The target is the CMP/dCMP-type deaminase domain of mouse single-stranded DNA cytosine deaminase.

Target sequence: GRHETYLCYVVKRRDSATSCSLDFGHLRNKSGCHVELLFLRYISDWDLDPGRCYRVTWFTSWSPCYDCARHVAEFLRWNPNLSLRIFTARLYFCEDRKAEPEGLRRL

Starting nanobody, numbered sequentially like the target: DVQLVESGGGLVQPGGSLRLSCAASGFTSSIHTMGWFRQAPGKEREFIGAIVTNVWLLFYAVSEWGRFTISRDNSKNTLYLQMNSLRPEDTAVYYCAASKSPMLFYPTEYDYWGQGTLVTVSS

The two are predicted to dock like this:
Amino acid sequence: GRHETYLCYVVKRRDSATSCSLDFGHLRNKSGCHVELLFLRYISDWDLDPGRCYRVTWFTSWSPCYDCARHVAEFLRWNPNLSLRIFTARLYFCEDRKAEPEGLRRL
Amino acid sequence: DVQLVESGGGLVQPGGSLRLSCAASGFTSSIHTMGWFRQAPGKEREFIGAIVTNVWLLFYAVSEWGRFTISRDNSKNTLYLQMNSLRPEDTAVYYCAASKSPMLFYPTEYDYWGQGTLVTVSS
């Protein structure tokens, strides 16, 4: 069947005096573009204040692939005022548990 | 060249809390990711969550949503797992692991492992 990846996000300021989210929403992957990279492009356009700290939370249907995880880590290196936590429902690996991640499909 | 030692396991009642610690020693500057796994009797080793060093990036398996929190003391090379609202199905040996590569979810991609610490949740 078709493999779709969803990403729900919440962006908050890490100011202890406020509990309101700055934004929340969701993304779905499109042909040729993973949701993780779509989010990075999206938040890059925000002109976030470098003097304030932000926490981003993702809820994803699948774990980030290796290349996406590397891009995310690089993005965070250049944006030290951001923190990211990712909750993922599924990992990239086979139902067989002993096969390499690329070789099998989950139930 | 890297050694990991878990502590903080033990017997706890359902609904209770435990904080596990993992002290890293040796050539720890090579570590990019530290994570927690657990293995219940008769089951495969299960990913709980991980933190990437040098950036504010955390990963969690959603099955423990809201109950488990991973943190790291950047100055002490110590990884923590705070476990709240514990249930009998959380009974397992909990392992700390570290990798020289970032962003790893699979046990086979971790280079260093601790000995494990037993957590038993029972009345």
């Amino acid at each position: 069947g078709r493999h779709e990846t969803y990403l729900c996000y919440v962006v908050k300021r890490r100011d202890s005096a406020t509990s309101c989210s700055l934004d929340f929403g969701h993304l779905r992957n499109k042909s040729g573009c993973h949701v993780e990279l779509l989010f990075l492009r999206y938040i890059s356009d925000w002109d976030l204040d470098p003097g304030r700290c932000y926490r981003v939370t993702w809820f994803t249907s699948w774990s980030p692939c290796y290349d996406c995880a590397r891009h995310v880590a690089e993005f965070l290196r250049w944006n030290p005022n951001l923190s990211l936590r990712i909750f993922t429902a599924r990992l990239y690996f086979c139902e067989d548990r002993k096969a390499e991640p690329e070789g099998l499909r989950r139930l | 060249d890297v050694q990991l030692v878990e502590s903080g396991g033990g017997l706890v009642q359902p609904g209770g809390s435990l904080r596990l610690s993992c002290a890293a020693s040796g050539f720890t500057s090579s570590i990019h990711t530290m994570g927690w796994f657990r293995q219940a009797p008769g089951k495969e080793r299960e990913f709980i969550g991980a933190i990437v060093t040098n950036v504010w990036l955390l990963f969690y398996a959603v099955s423990e949503w809201g109950r488990f929190t991973i943190s790291r003391d950047n100055s002490k090379n110590t990884l923590y797992l705070q476990m709240n609202s514990l249930r009998p199905e959380d009974t397992a040996v909990y392992y700390c692991a570290a990798s020289k590569s970032p962003m790893l979810f699979y046990p086979t991609e971790y280079d260093y492992w601790g000995q494990g610490t037993l957590v038993t949740v029972s009345s």

All structures and binding outcomes here are computed, and none has been tested experimentally.

The first candidate makes two substitutions in the starting nanobody, V55E and F105Q, and its predicted affinity is lower. In the baseline, V55 in CDR2 rests against target L76 and R77, while F105 in CDR3 covers target S63, P64 and L91. Polar side chains plausibly suit these largely nonpolar contacts poorly, but the model cannot place the variant reliably, and neither change can be blamed alone.

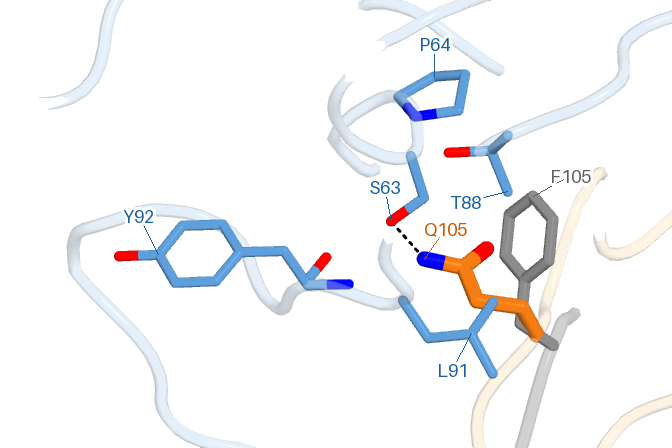
F105Q with target S63, P64, T88, L91 and Y92; the old side chain is gray, the new one orange and target residues blue. Each close-up shows one of several predicted models, with close polar atoms joined by dashes; the text goes by what most predictions agree on, which may be fewer bonds.

With M103Y alone, predicted affinity is about the same. The CDR3 methionine lies on target helix residues A69 and A73. In a shifted pose, the tyrosine instead hydrogen-bonds to target R97 and packs against it and R105. Binder V52 and L57 gain target L107, while binder F47 and F105 lose target L91 and P64, respectively. The gains seem to offset the losses, and the start remains the baseline.

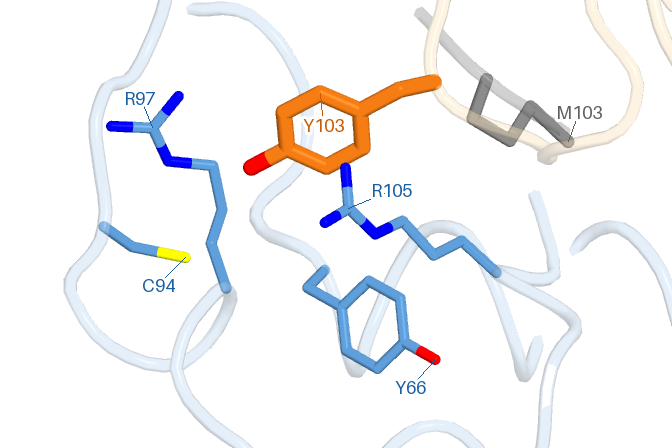
M103Y, with the old binder overlaid on the new pose, beside target Y66, C94, R97 and R105.

Combining L57W with P102M makes the nanobody far less likely to bind, by the model. Binder L57 fits among target V72, A73, L76, L84 and I86, a hydrophobic patch where helix meets strand, whereas P102 only grazes target Y66. No dependable pose emerges. Tryptophan may be too bulky for that patch, although removing proline could also alter the shape of CDR3.

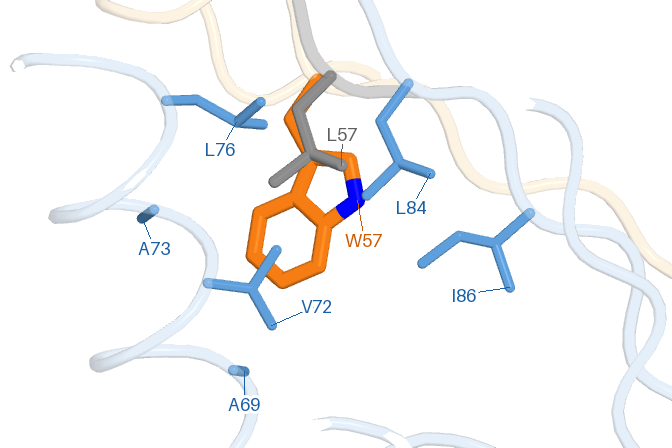
L57W with target A69, V72, A73, L76, L84 and I86.

The pair L57I and F105Y leaves expected binding essentially unchanged and is not kept. Isoleucine retains target A73, L76 and L84 but gives up V72 and I86. Tyrosine preserves the phenylalanine's contacts and adds target F93. The pose shifts, with binder M103 reaching target P64 and V72 as binder F59 leaves P64. Together, these substitutions appear tolerable because they conserve approximate size and character.

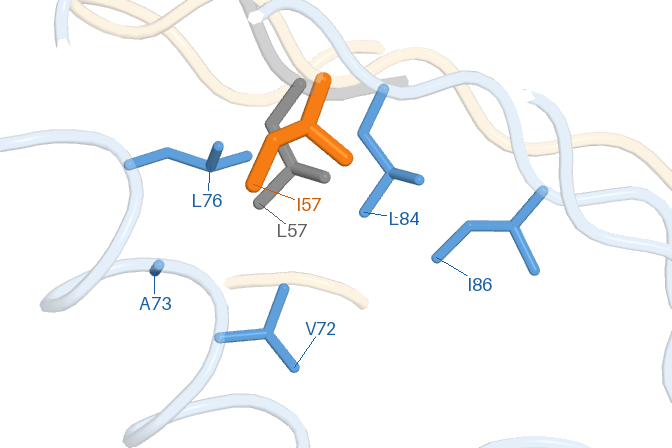
L57I with target V72, A73, L76, L84 and I86.

A candidate carrying W56T and F59N is expected to be a slightly weaker binder. Binder W56 lies against target S83 and shares a backbone hydrogen bond with L84. In a different pose, threonine keeps that bond, adds one to target I86 and rests on R85. Binder F59 sits on target P64 and I86, but asparagine merely brushes T88 and L91. Losing the aromatic packing may outweigh the added bond.

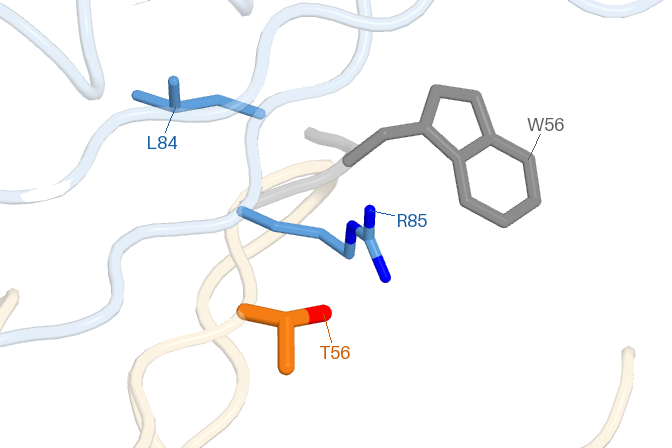
W56T, with the old binder overlaid on the new pose, beside target L84 and R85.

Next come V55W and F105Y, which lower predicted affinity. The valine's contacts with target L76 and R77 and the phenylalanine's with target S63, P64 and L91 give way to an uncertain pose. Because F105Y is tolerated alongside L57I, suspicion falls on the large tryptophan, though it is never tested alone.

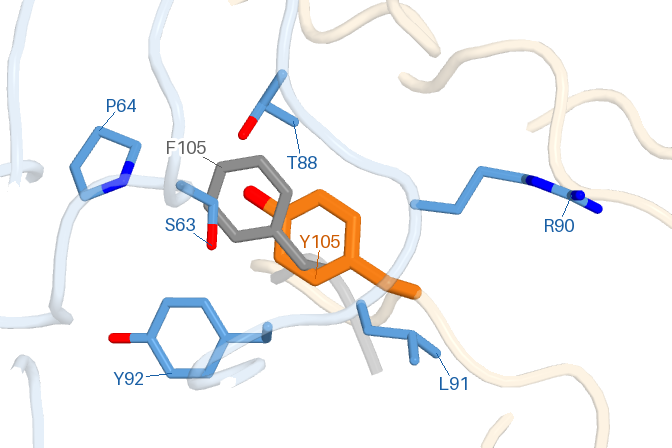
F105Y with target S63, P64, T88, R90, L91 and Y92.

The single substitution M103V is less likely to bind, by the model. Where methionine reaches target A69 and A73, valine only skims target L104 and R105. Binder L57 also loses target V72 and binder F59 loses P64, though they pick up L107 and T88, respectively. Since the larger tyrosine is tolerated here, valine may simply be too short to make a useful contact.

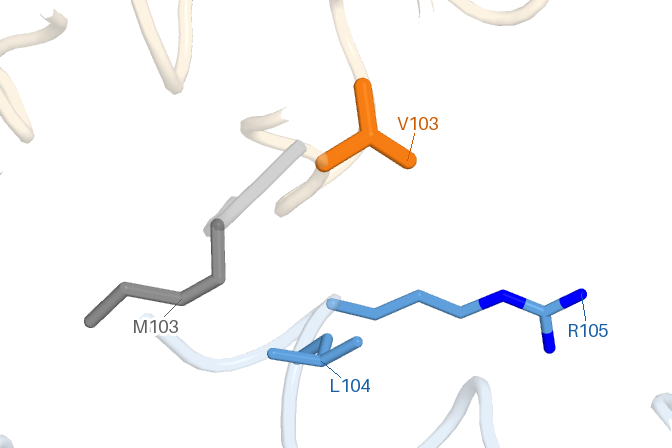
M103V, with the old binder overlaid on the new pose, beside target L104 and R105.

When F59K is joined by L104W, predicted affinity is far lower. Lysine puts a charge where the binder's ring meets nonpolar target P64 and I86, and tryptophan adds bulk where leucine scarcely reaches target Y66. Either could be disruptive, and the model offers no trustworthy arrangement to distinguish them.

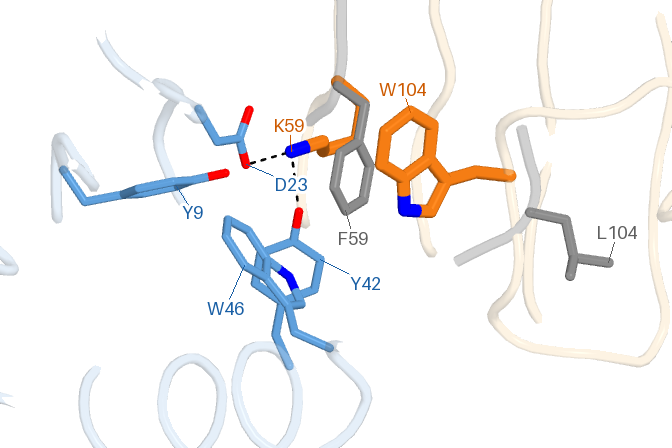
F59K and L104W, with the old binder overlaid on the new pose, and target Y9, D23, Y42 and W46.

Substituting V55W and F59M gives what is expected to be a weaker binder. Methionine is still hydrophobic but lacks the flat ring that lies on target P64 and I86. The new contacts cannot be assigned with confidence. Both candidates containing V55W fare worse, which is consistent with limited room beside target L76 and R77.

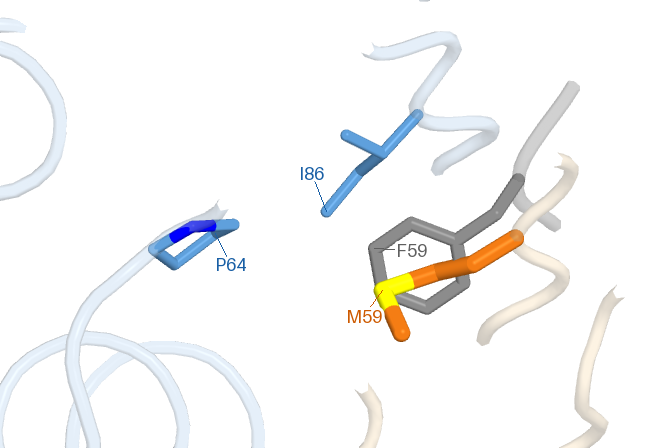
F59M with target P64 and I86.

For V55M with L57Y, the model makes binding less likely. Both substitutions enlarge side chains that touch target L76, and tyrosine brings a hydroxyl toward the hydrophobic patch around target L84 and I86. Crowding is a reasonable guess, as with L57W, but the pose is unresolved. The starting design is still the baseline.

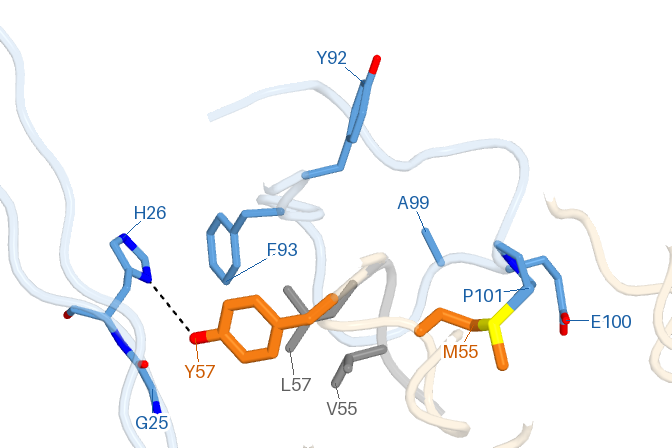
L57Y and V55M, with the old binder overlaid on the new pose, and target G25, H26, Y92, F93 and A99 to P101.

The next candidate carries W56Y and L58E, and its predicted affinity is higher. Tyrosine keeps the tryptophan's packing on target S83 and its backbone bond to L84. Glutamate, like leucine, bonds through its backbone to target L84 and I86 and lies against R85. These unchanged contacts do not explain the gain. A negative charge near that arginine may help, but neither substitution is isolated. Both enter the baseline.

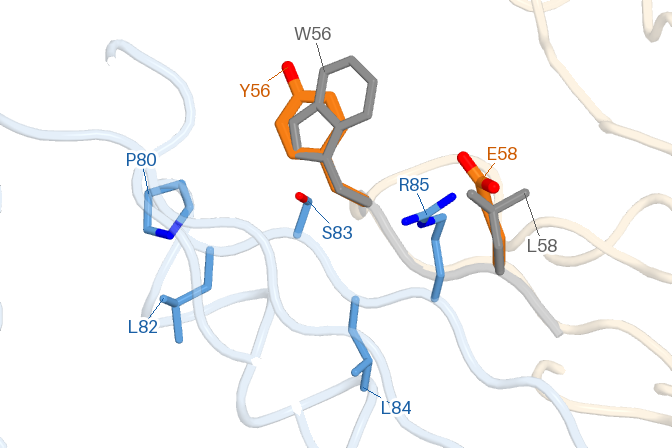
W56Y and L58E with target P80, L82, S83, L84 and R85.

On this new baseline, M103I and L104P make little difference to predicted affinity and are set aside. Isoleucine retains the methionine's contact with target A69 and adds target L104 and L107, while binder position 104 has no consistent partner before or after. As the pose shifts, binder H32 and N54 hydrogen-bond to the backbone of target L107, but binder L57 loses target V72 and A73. The exchange appears roughly even.

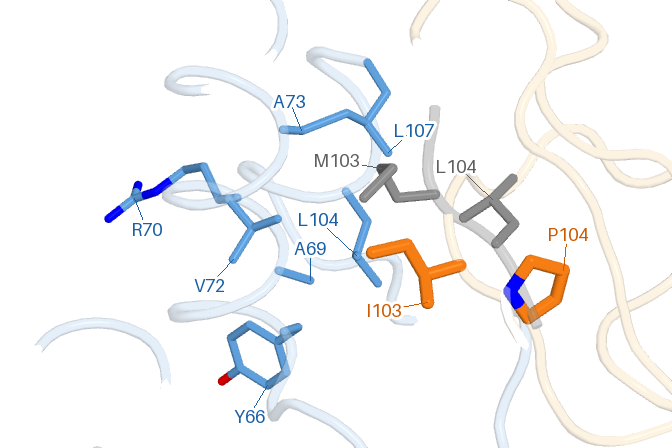
M103I and L104P with target Y66, A69, R70, V72, A73, L104 and L107.

Weaker binding is expected from E58R combined with Y106V. Arginine preserves the glutamate's backbone bonds but places a positive charge near target R55 and R85. Binder Y106 packs against target Y92 and F93 and hydrogen-bonds to the Y92 backbone; valine touches F93 and R97 and loses that bond. Charge repulsion and the missing tyrosine contacts could both contribute.

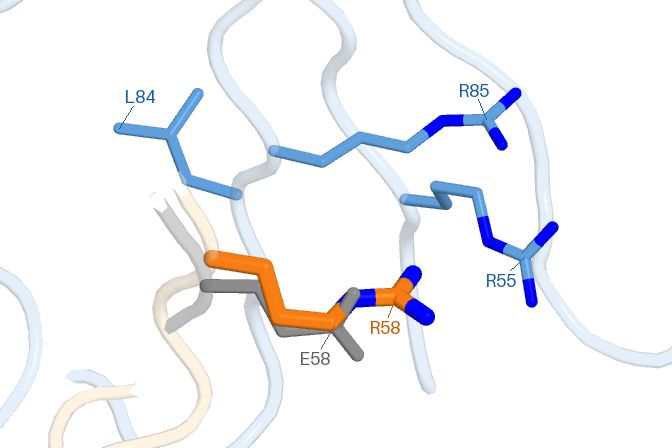
E58R with target R55, L84 and R85.

With F59E and F105M, the nanobody is far less likely to bind, by the model. Both baseline rings meet target P64, with F59 also touching target I86 and F105 touching S63. The variant has no convincing pose. Removing both rings while introducing a charge probably leaves this mostly nonpolar surface poorly matched.

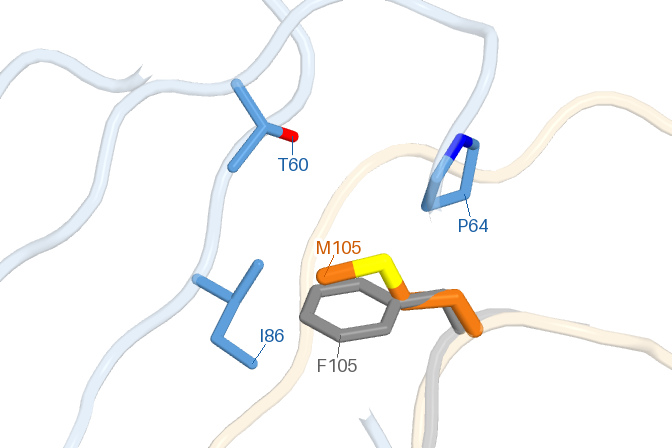
F105M, with the old binder overlaid on the new pose, beside target T60, P64 and I86.

P102E on its own raises predicted affinity. Proline makes only glancing contact with target Y66 and R70, whereas glutamate lies against target A73 and forms a salt bridge with R77. Elsewhere, binder L57 loses target A73 and binder V62 gains F87. The new charge pair is the likeliest reason for the improvement, and E102 joins the baseline.

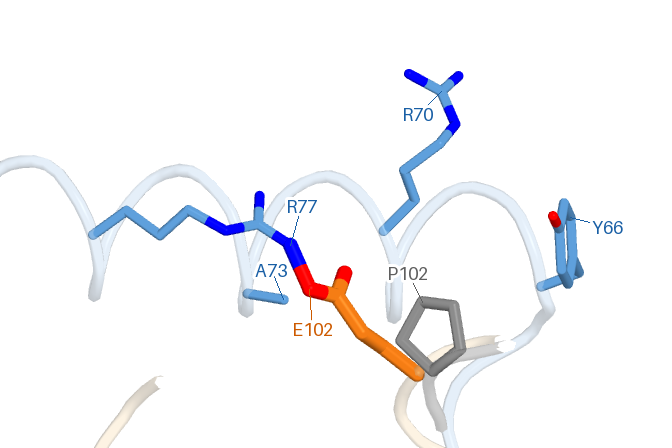
P102E with target Y66, R70, A73 and R77.

Adding H32L and S101R yields slightly higher predicted affinity, and both are kept. Serine has no stable target contact, but arginine reaches target Y66, whose aromatic ring suits its long, flat-ended side chain. Binder M103 also gains target I86 as binder F59 loses it. Position 32 in CDR1 makes no lasting contact with either residue, so R101 is the more visible contributor, though an indirect effect of L32 remains possible.

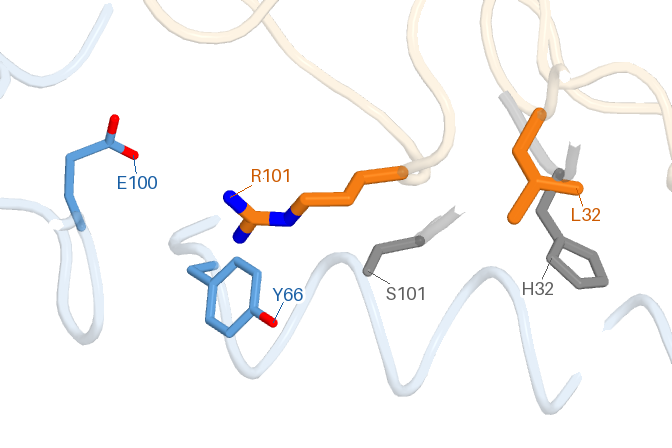
S101R and H32L with target Y66 and E100.

The best design overall carries H32L, W56Y, L58E, S101R and P102E. Its interface is modeled with confidence, and it is expected to be a far stronger binder than the start.

Final sequence: DVQLVESGGGLVQPGGSLRLSCAASGFTSSILTMGWFRQAPGKEREFIGAIVTNVYLEFYAVSEWGRFTISRDNSKNTLYLQMNSLRPEDTAVYYCAASKREMLFYPTEYDYWGQGTLVTVSS

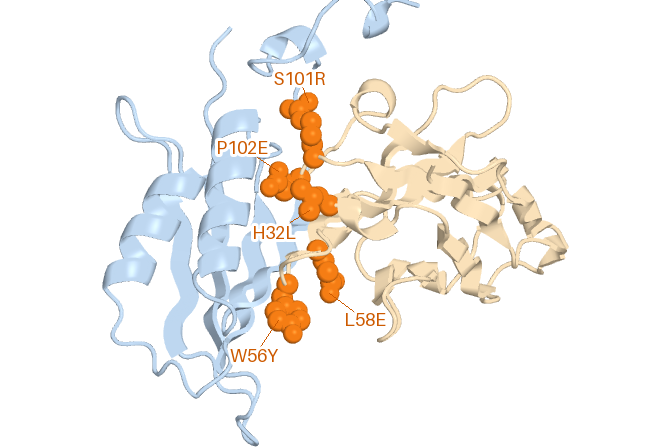
The whole final complex, with the target pale blue, the binder pale orange and side chains that differ from the start as orange spheres.

The predictions favor a binder that runs alongside the target's L84 to T88 strand, held by backbone hydrogen bonds from binder positions 56, 58, 60 and 62. Around this, they favor modest aliphatic side chains at 55 and 57 against target L76, and a residue with enough reach at 103, such as methionine, near target A69 and V72. An aromatic ring at 105 suits target P64 and L91, and tyrosine at 106 supplies both packing and a hydrogen bond at target Y92.

Among charged residues, the clearest preference is glutamate at binder 102, opposite target R77. Glutamate at 58 near target R85 and arginine at 101 against target Y66 are favored too, as is tyrosine at 56, each on evidence from paired substitutions. The predictions argue against shortening 103 to valine. Judging from pairs, they also discourage bulky residues at 55 and 57, a positive charge at 58, and removing the rings at 59, 105 or 106, even though binder F59 has no firm target contact in the final model.